# Editing an antibody Fv against a FliN-like domain protein

The target is the flagellar motor switch protein FliN-like C-terminal domain-containing protein from Sphingomonadales.

Target sequence: MSANRIRVSGQLSLGSRGLTLRTEDALWIIESDEPVDRFVGDEVIVEGNVIGLDRLRADWIGSTGEHAQGA

Starting Fv, numbered sequentially along each chain: VH: EVQLVQSGAEVKKPGSSVKVSCKASGGTFSYSYISWVRQAPGQGLEWMGAIDLEDGTTNYAQKFQGRVTITADESTSTAYMELSSLRSEDTAVYYCARLGVKGDPGEYWGQGTLVTVSS VL: NFMLTQPHSVSESPGKTVTISCTRSSGKIKIFAVQWYQQRPGSAPTTVIYENTNRSSGVPDRFSGSIDSSSNSASLTISGLKTEDEADYYCQSGDWDPPAEIFGGGTKLTVL

The two are predicted to dock like this:
């Protein structure tokens, strides 16, 4: 497990760069081994390891937006 | 402040190739995503392709596959787009655009390069 | 892959509000982030809105972006319209399979 583990939140989107997370201070390219389709388009929390300047290998994704509706 | 400065206008013959440069200054070139977009006279914007400088991955619009090559030289902070087998309908202004990176999130456009393919 | 449809032109008087629509033909617009670009005659485009609703640095807050999932469309709204807003406006969105960036046909805004 890398010492470079972080937890960030932001808007999850899909585009020409693949899966992206817009946080307060960065646009992250997200690599995920798990299906994440249900989260795309939502505000999410991502936890994982930094694998490049703006790349994150996610091992956990949870929705912040859905808790307001009845998570 | 990031600036993208492109090479000057070119006049080319049909069947030849053109290589347009796009030099970044005032910001981080490494790990950038550089997109190339063209605009024919009186027409809209058309995506040609892009290079992701983090891993060197290139993606090309299907229309240009086989005719376009996008490259970069990190030592000079310069991206290049080469379009081969030119025809008159390739006459356009060619733009580079840089997506933001960590610590510099803005999206920036070059000034454009007019390429004229004359008969 | 898909198309982004914009009106060819819109016009409105100074001080009023205009909305430019951008409808995605397939795939959910909410999934694929939308950008808006402004292009004045003879100039390069500049980014106005990125990722649906975010204004680029230096863009006045009278510019706003929005998404409507039910109509599968994005909108650029310009309030307090000024003559300097006269320009062409392009929406842009992406696709992943295969990777692509697609522009709308552009909208010419005239401020009368």
């Amino acid at each position: 497990m890398s010492a470079n583990r972080i937890r960030v939140s932001g808007q999850l989107s899909l585009g020409s760069r693949g899966l992206t997370l817009r946080t307060e201070d960065a646009l992250w390219i997200i690599e995920s081994d798990e299906p994440v389709d249900r989260f795309v388009g939502d505000e999410v929390i991502v936890e994982g390891n930094v694998i490049g300047l703006d790349r994150l290998r996610a091992d956990w994704i949870g929705s912040t937006g859905e808790h307001a509706q009845g998570a | 402040e990031v600036q993208l400065v492109q090479s000057g206008a070119e006049v080319k013959k049909p069947g030849s190739s053109v290589k347009v440069s796009c030099k970044a200054s005032g910001g981080t070139f490494s790990y950038s995503y550089i997109s190339w977009v063209r605009q024919a006279p009186g027409q809209g914007l058309e995506w040609m392709g892009a290079i992701d400088l983090e891993d060197g991955t290139t993606n090309y619009a299907q229309k240009f596959q086989g005719r376009v090559t996008i490259t970069a030289d990190e030592s000079t902070s310069t991206a290049y787009m080469e379009l081969s087998s030119l025809r008159s309908e390739d006459t356009a202004v060619y733009y580079c655009a840089r997506l933001g990176v960590k610590g510099d999130p803005g999206e920036y456009w070059g000034q454009g390069t007019l390429v004229t393919v004359s008969s | 892959n898909f198309m982004l449809t914009q009106p060819h032109s819109v016009s409105e008087s100074p001080g009023k509000t205009v909305t430019i629509s951008c409808t995605r033909s397939s795939g959910k617009i909410k999934i694929f982030a939308v950008q808006w670009y402004q292009q004045r005659p003879g100039s390069a485009p500049t980014t106005v809105i990125y990722e649906n609703t975010n204004r680029s640095s230096g863009v006045p807050d009278r510019f706003s972006g929005s998404i409507d999932s039910s109509s599968n469309s994005a909108s650029l709204t310009i309030s307090g319209l000024k003559t300097e807003d006269e320009a062409d406006y392009y929406c842009q969105s992406g696709d992943w399979d295969p990777p692509a960036e697609i522009f709308g046909g552009g909208t010419k805004l005239t401020v009368l």

Every structure and effect on binding here is computed, so treat each as a plausible estimate and not a measurement.

## VH E54→F

Problem: VH E54, in CDR-H2, forms a salt bridge with target R55 and a hydrogen bond to the target L53 backbone, but lies near target D54. Does E54→F undermine what the starting design does well?

Solution: No, it is predicted to build on it, and this design becomes the current lead. F54 rests against target I51 and R55. Removing repulsion from target D54 while adding nonpolar contact probably outweighs the lost polar bonds.

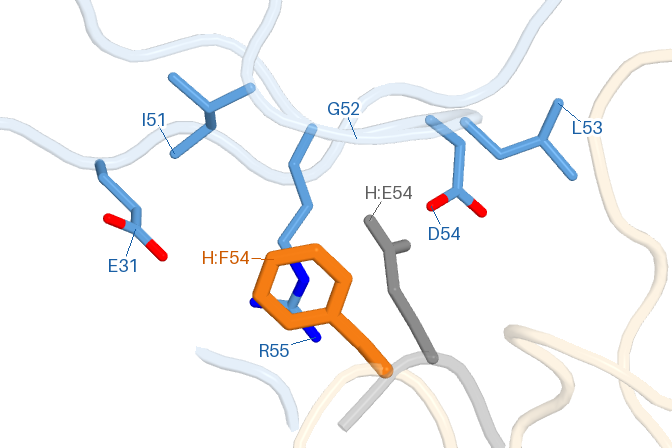
VH E54→F, with the old side chain gray, the new one orange and target residues, including I51, D54 and R55, blue. These views use one predicted model apiece and draw its polar contacts as dashes; only those that persist from model to model count as bonds in the text.

## VH D55→Y

Problem: In the current lead, neighbouring VH D55 has no lasting contact with the target. Would a D55→Y design bind better or worse?

Solution: Neither, as predicted binding is about the same. Y55 touches and hydrogen-bonds to target E31, but VH D52 loses its salt bridge with target R17, perhaps cancelling the gain. The edit is not kept.

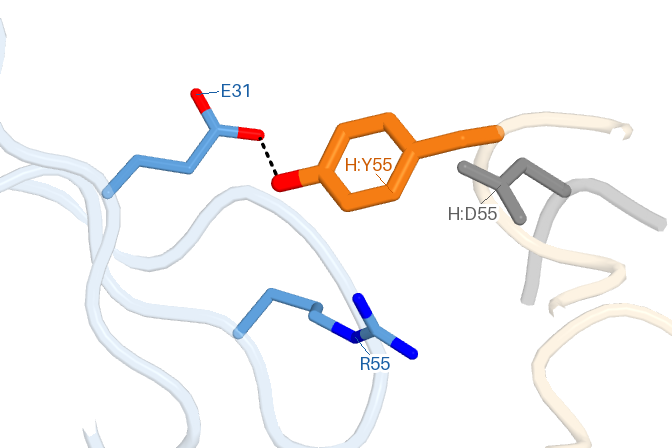
VH D55→Y with target E31 and R55.

## VL A33→E

Problem: VL A33, in CDR-L1, only grazes target S13 and L14. How does A33→E alter the interaction?

Solution: The modelled interaction is diminished, so alanine stays. E33 lies along target S13, L14 and G15, and hydrogen-bonds to target T20 and the L14 backbone. Partly burying a negative charge may cost more than these contacts return.

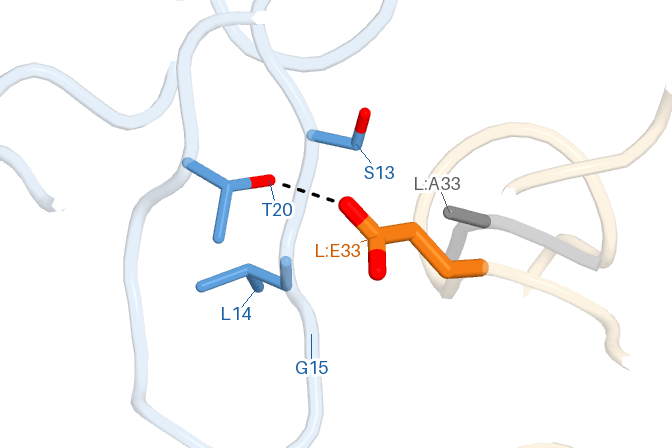
VL A33→E with target S13, L14, G15 and T20.

## VL F32→I

Problem: VL F32, in CDR-L1, leans on target L14. Is binding enhanced by F32→I?

Solution: No, predicted binding is greatly diminished, and the edit is dropped. The complex cannot be modelled reliably, so there are no new contacts to inspect. Possibly a branched aliphatic side chain cannot replace the flat ring, although both are hydrophobic.

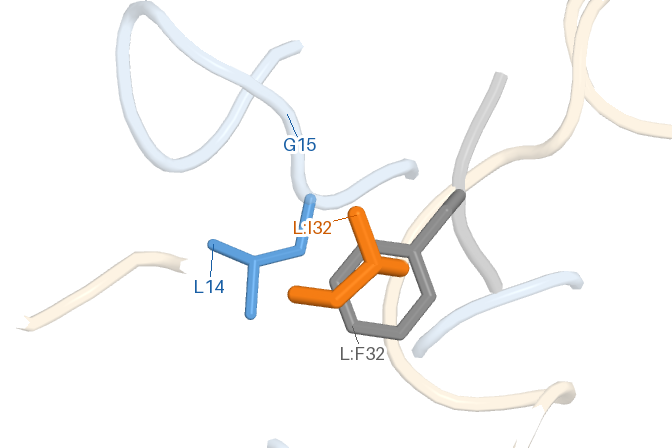
VL F32→I with target L14 and G15.

## VH Y31→F

Problem: VH Y31, in CDR-H1, sits against target G52 and L53. Does Y31→F favour or disfavour binding?

Solution: It does neither in the prediction, and the current lead stands. F31 still meets target L53, suggesting that the hydroxyl matters little. The salt bridge from VH D52 to target R17 disappears without evident cost.

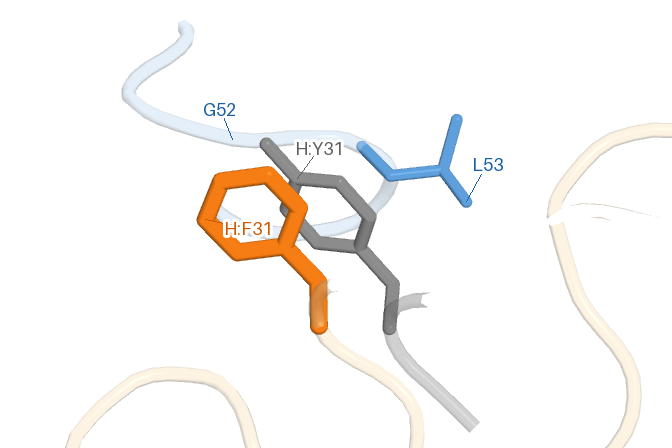
VH Y31→F with target G52 and L53.

## VL P99→Y

Problem: VL P99, in CDR-L3, touches target S16. If the binder carried P99→Y, would binding get stronger?

Solution: No, it is expected to weaken, so proline stays. Y99 hydrogen-bonds to the target S16 backbone, but VH Y33 loses its hydrogen bond to that serine, and VL K30 lets go of target G41 and D42. The larger residue may shift how the Fv sits.

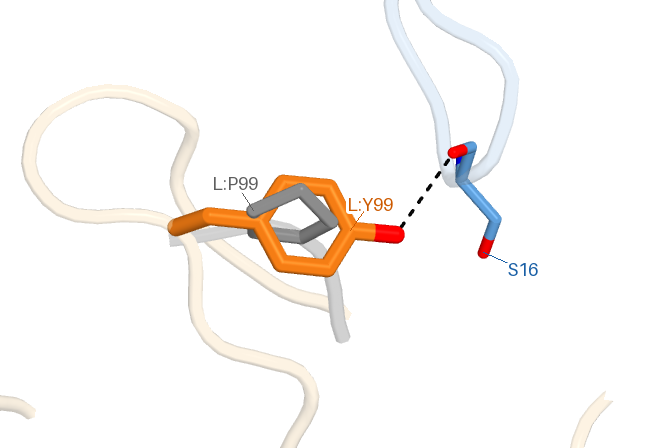
VL P99→Y with target S16.

## VL I31→R

Problem: VL I31, in CDR-L1, contacts target L14 and V40 and shares a backbone hydrogen bond with that leucine. Does I31→R undermine the current lead's hold?

Solution: No, it strengthens the predicted hold, and this design becomes the current lead. R31 keeps the backbone bond and the contact with target V40 while adding a salt bridge to target D37. Its long stem probably supplies some of isoleucine's packing as its charged tip reaches the acid.

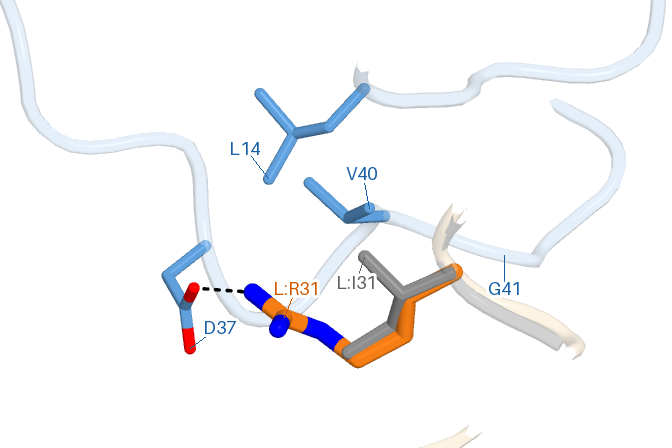
VL I31→R with target L14, D37, V40 and G41.

## VL F32→M and VL E101→H

Problem: VL F32 rests on target L14, while VL E101, in CDR-L3, touches and hydrogen-bonds to target S16. Would a design with F32→M and E101→H bind better or worse than the current lead?

Solution: Far worse, by prediction, and neither edit is kept. No dependable arrangement of the complex emerges. Loss of the ring is a reasonable suspect given VL F32→I, but this design cannot separate the two edits.

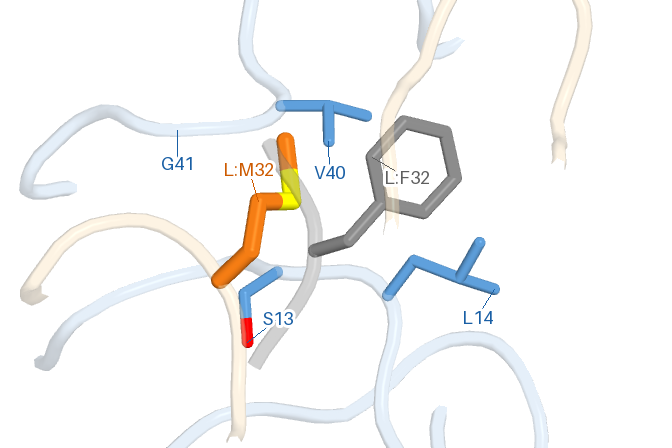
VL F32→M with target S13, L14, V40 and G41.

## VH D55→Y alongside VL R31

Problem: VH D55 still lacks a steady partner now that the current lead carries VL R31. How does D55→Y alter the interaction here?

Solution: It leaves predicted binding essentially unaltered and is set aside. Y55 again hydrogen-bonds to target E31 while VH D52 loses its salt bridge with target R17, which looks like the same even trade.

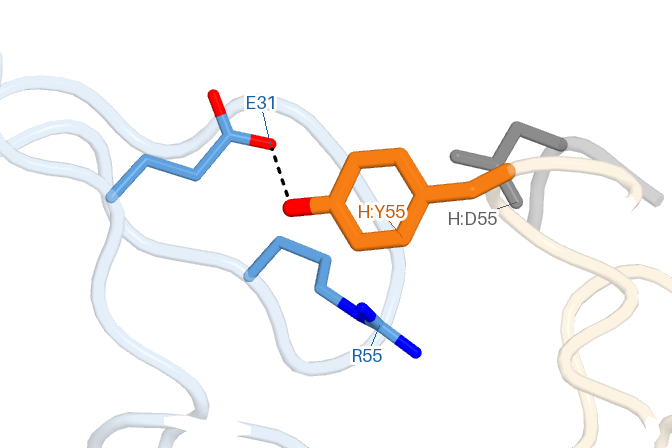
VH D55→Y with target E31 and R55.

## VL G94→P

Problem: VL G94, in CDR-L3, makes only glancing contact with target G15 and S16. Is binding enhanced by G94→P?

Solution: No, computed binding hardly changes, and the current lead stands. P94 settles against target G15. VH Y31 gains a backbone hydrogen bond to target R17 as VH Y33 loses its hydrogen bond to target S16, so the changes may balance.

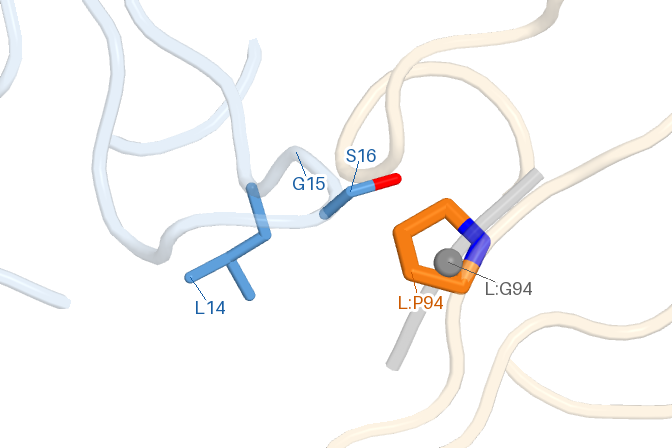
VL G94→P with target L14, G15 and S16.

## VL A33→H and VL G94→P

Problem: VL A33 now shares a backbone hydrogen bond with target L14, and VL G94 just brushes target G15 and S16. Do A33→H and G94→P together favour or disfavour binding?

Solution: They favour predicted binding, and both enter the current lead. H33 keeps the backbone bond, nestles among target L14, G15, T20 and L27, and hydrogen-bonds to that threonine. P94 meets target G15, and VL E51 gains a salt bridge with target R22.

Since proline alone changes little, histidine probably makes the difference, though it may need the proline. It seems to fill this space without glutamate's charge penalty.

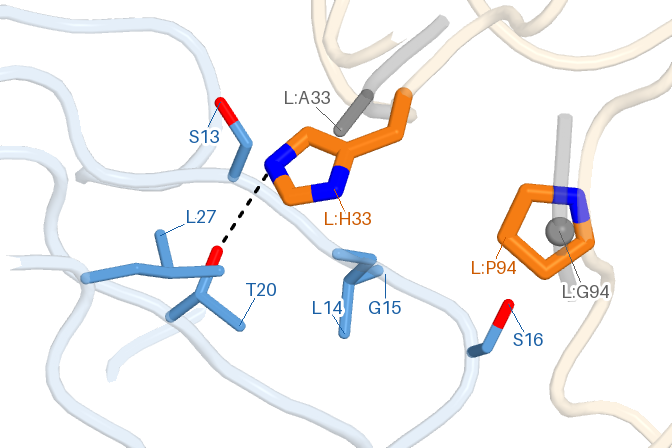
VL A33→H and VL G94→P with target L14, G15, T20 and L27.

## VH Y31→F alongside VL H33 and P94

Problem: VH Y31 now holds target R17 through a backbone hydrogen bond. Does Y31→F undermine binding in this setting?

Solution: No, the design is predicted to keep pace, though it does not replace the current lead. F31 makes the same bond, which needs no side-chain hydroxyl.

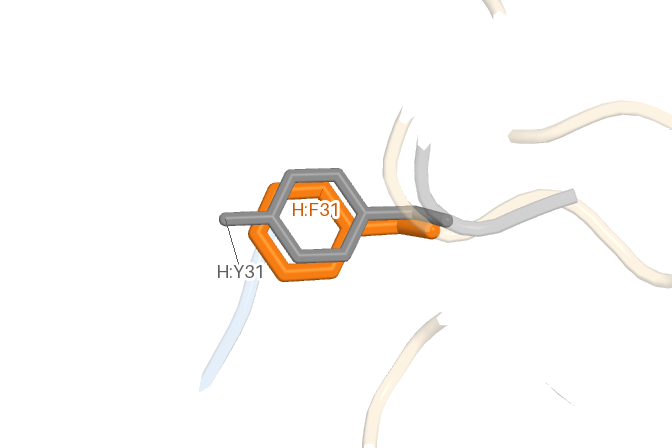
VH Y31→F, with no target residue near enough to draw.

## VH Y31→R

Problem: Y31→R puts a positive charge at that same VH position, whose backbone bonds to target R17. Would this design bind better or worse?

Solution: Neither, as modelled binding is about level, and tyrosine stays. R31 retains the bond and also touches target L53. The position appears to contribute mainly through its backbone.

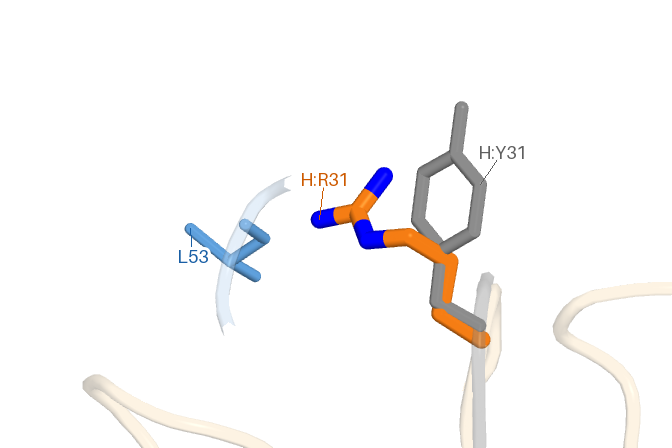
VH Y31→R with target L53.

## VL E101→N

Problem: VL E101 lies against target S16 and hydrogen-bonds to it. How does E101→N alter the interaction?

Solution: Its predicted strength is much the same, and the edit is not carried forward. The shorter, neutral N101 still hydrogen-bonds to target S16, suggesting that a negative charge is unnecessary here.

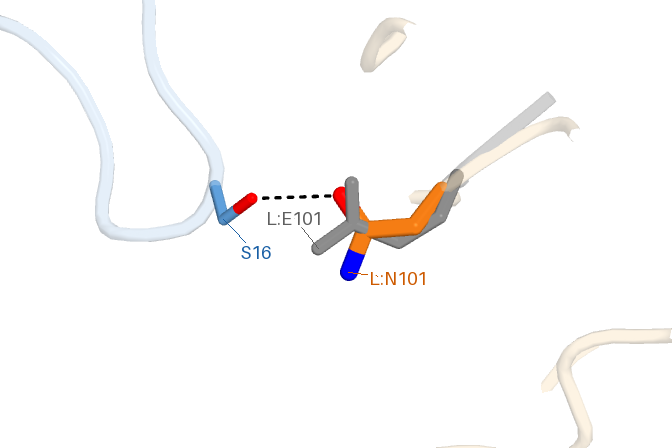
VL E101→N with target S16.

## VL F32→Y

Problem: VL F32 still presses against target L14. Is binding enhanced by F32→Y?

Solution: No, it is computed to be essentially unaltered, so phenylalanine stays. Y32 preserves the contact with target L14. Set beside the isoleucine and methionine designs, this points to a need for an aromatic ring, with room for a hydroxyl.

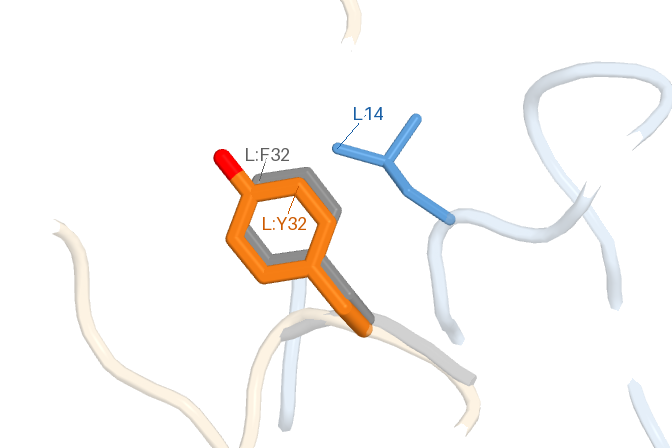
VL F32→Y with target L14.

## VL H33→F

Problem: VL H33 fits among target L14, G15, T20 and L27, hydrogen-bonding to T20 and the L14 backbone. Does H33→F favour or disfavour binding?

Solution: It strongly disfavours predicted binding and is dropped. F33 keeps the backbone bond but lies against target Q11, S13, T20 and R22, with no hydrogen bond to the threonine. The larger, nonpolar ring apparently cannot take histidine's seat.

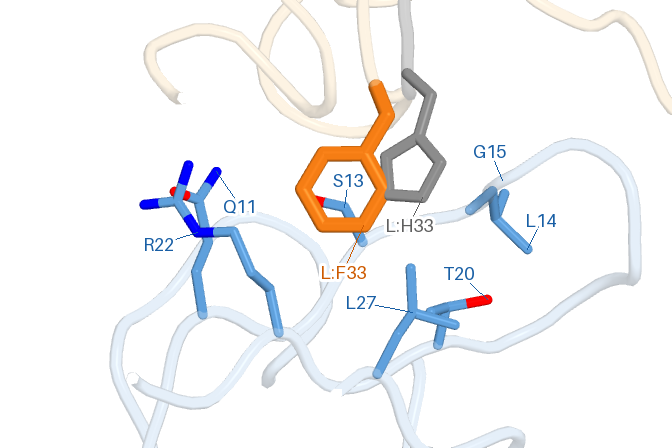
VL H33→F with target Q11, S13, L14, T20, R22 and L27.

## VH K102→G and VL H33→S

Problem: VH K102, in CDR-H3, touches target A26, and VL H33 occupies the space by target L14, G15, T20 and L27. With K102→G and H33→S, would binding get stronger?

Solution: No, it is expected to weaken, and the current lead stands. G102 only skims target L27, L53 and D54, while S33 retains just the backbone bond to target L14. VL E51 also loses its salt bridge with target R22. Both smaller residues give up packing, so either or both could be responsible.

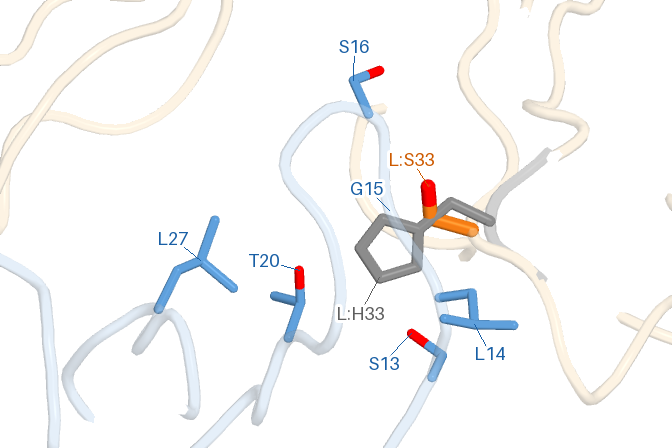
VL H33→S with target L14, G15, T20 and L27.

## The resulting design

The best design in the series carries VH E54→F with VL I31→R, A33→H and G94→P. It is predicted to bind far better than the start, and its interface is modelled with confidence.

Final sequences: VH: EVQLVQSGAEVKKPGSSVKVSCKASGGTFSYSYISWVRQAPGQGLEWMGAIDLFDGTTNYAQKFQGRVTITADESTSTAYMELSSLRSEDTAVYYCARLGVKGDPGEYWGQGTLVTVSS VL: NFMLTQPHSVSESPGKTVTISCTRSSGKIKRFHVQWYQQRPGSAPTTVIYENTNRSSGVPDRFSGSIDSSSNSASLTISGLKTEDEADYYCQSPDWDPPAEIFGGGTKLTVL

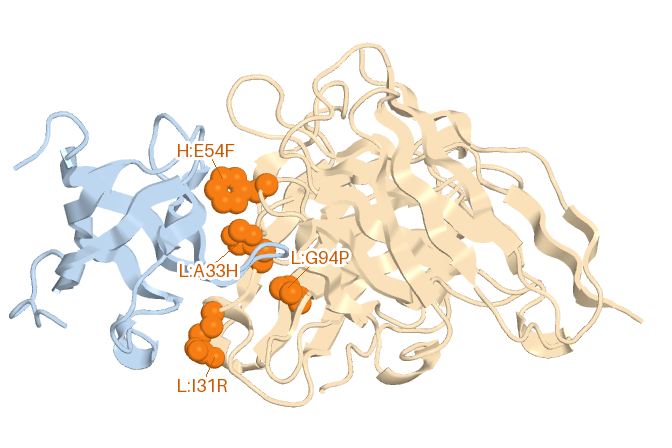
The whole final complex, with the target pale blue, the binder pale orange and side chains that differ from the start as orange spheres.

## What this target wants from a binder

The predictions favour a CDR-L1 fitted closely around target L14, held by backbone hydrogen bonds from VL positions 31 and 33. They prefer arginine at VL 31 to reach target D37, an aromatic ring at VL 32, and histidine at VL 33 to combine packing with a hydrogen bond to target T20. That histidine is modelled only alongside VL P94, which meets target G15.

In CDR-H2, they favour phenylalanine over an acid at VH 54, near target D54 and R55. VL W96 and VH Y33 cover the target loop around R17. Salt bridges join VH D52 to target R17 and R55, VL K30 to target D42, and VL E51 to target R22, although no edit tests these five binder residues directly.

VH 31 and VH 55 tolerate the replacements tried, and VL 101 accepts asparagine, all without predicted gain. The predictions argue against removing the ring at VL 32, placing glutamate or phenylalanine at VL 33, putting tyrosine at VL 99, or shrinking VL 33 and VH 102 together. Weigh each added contact against the charge it buries and the contacts it displaces.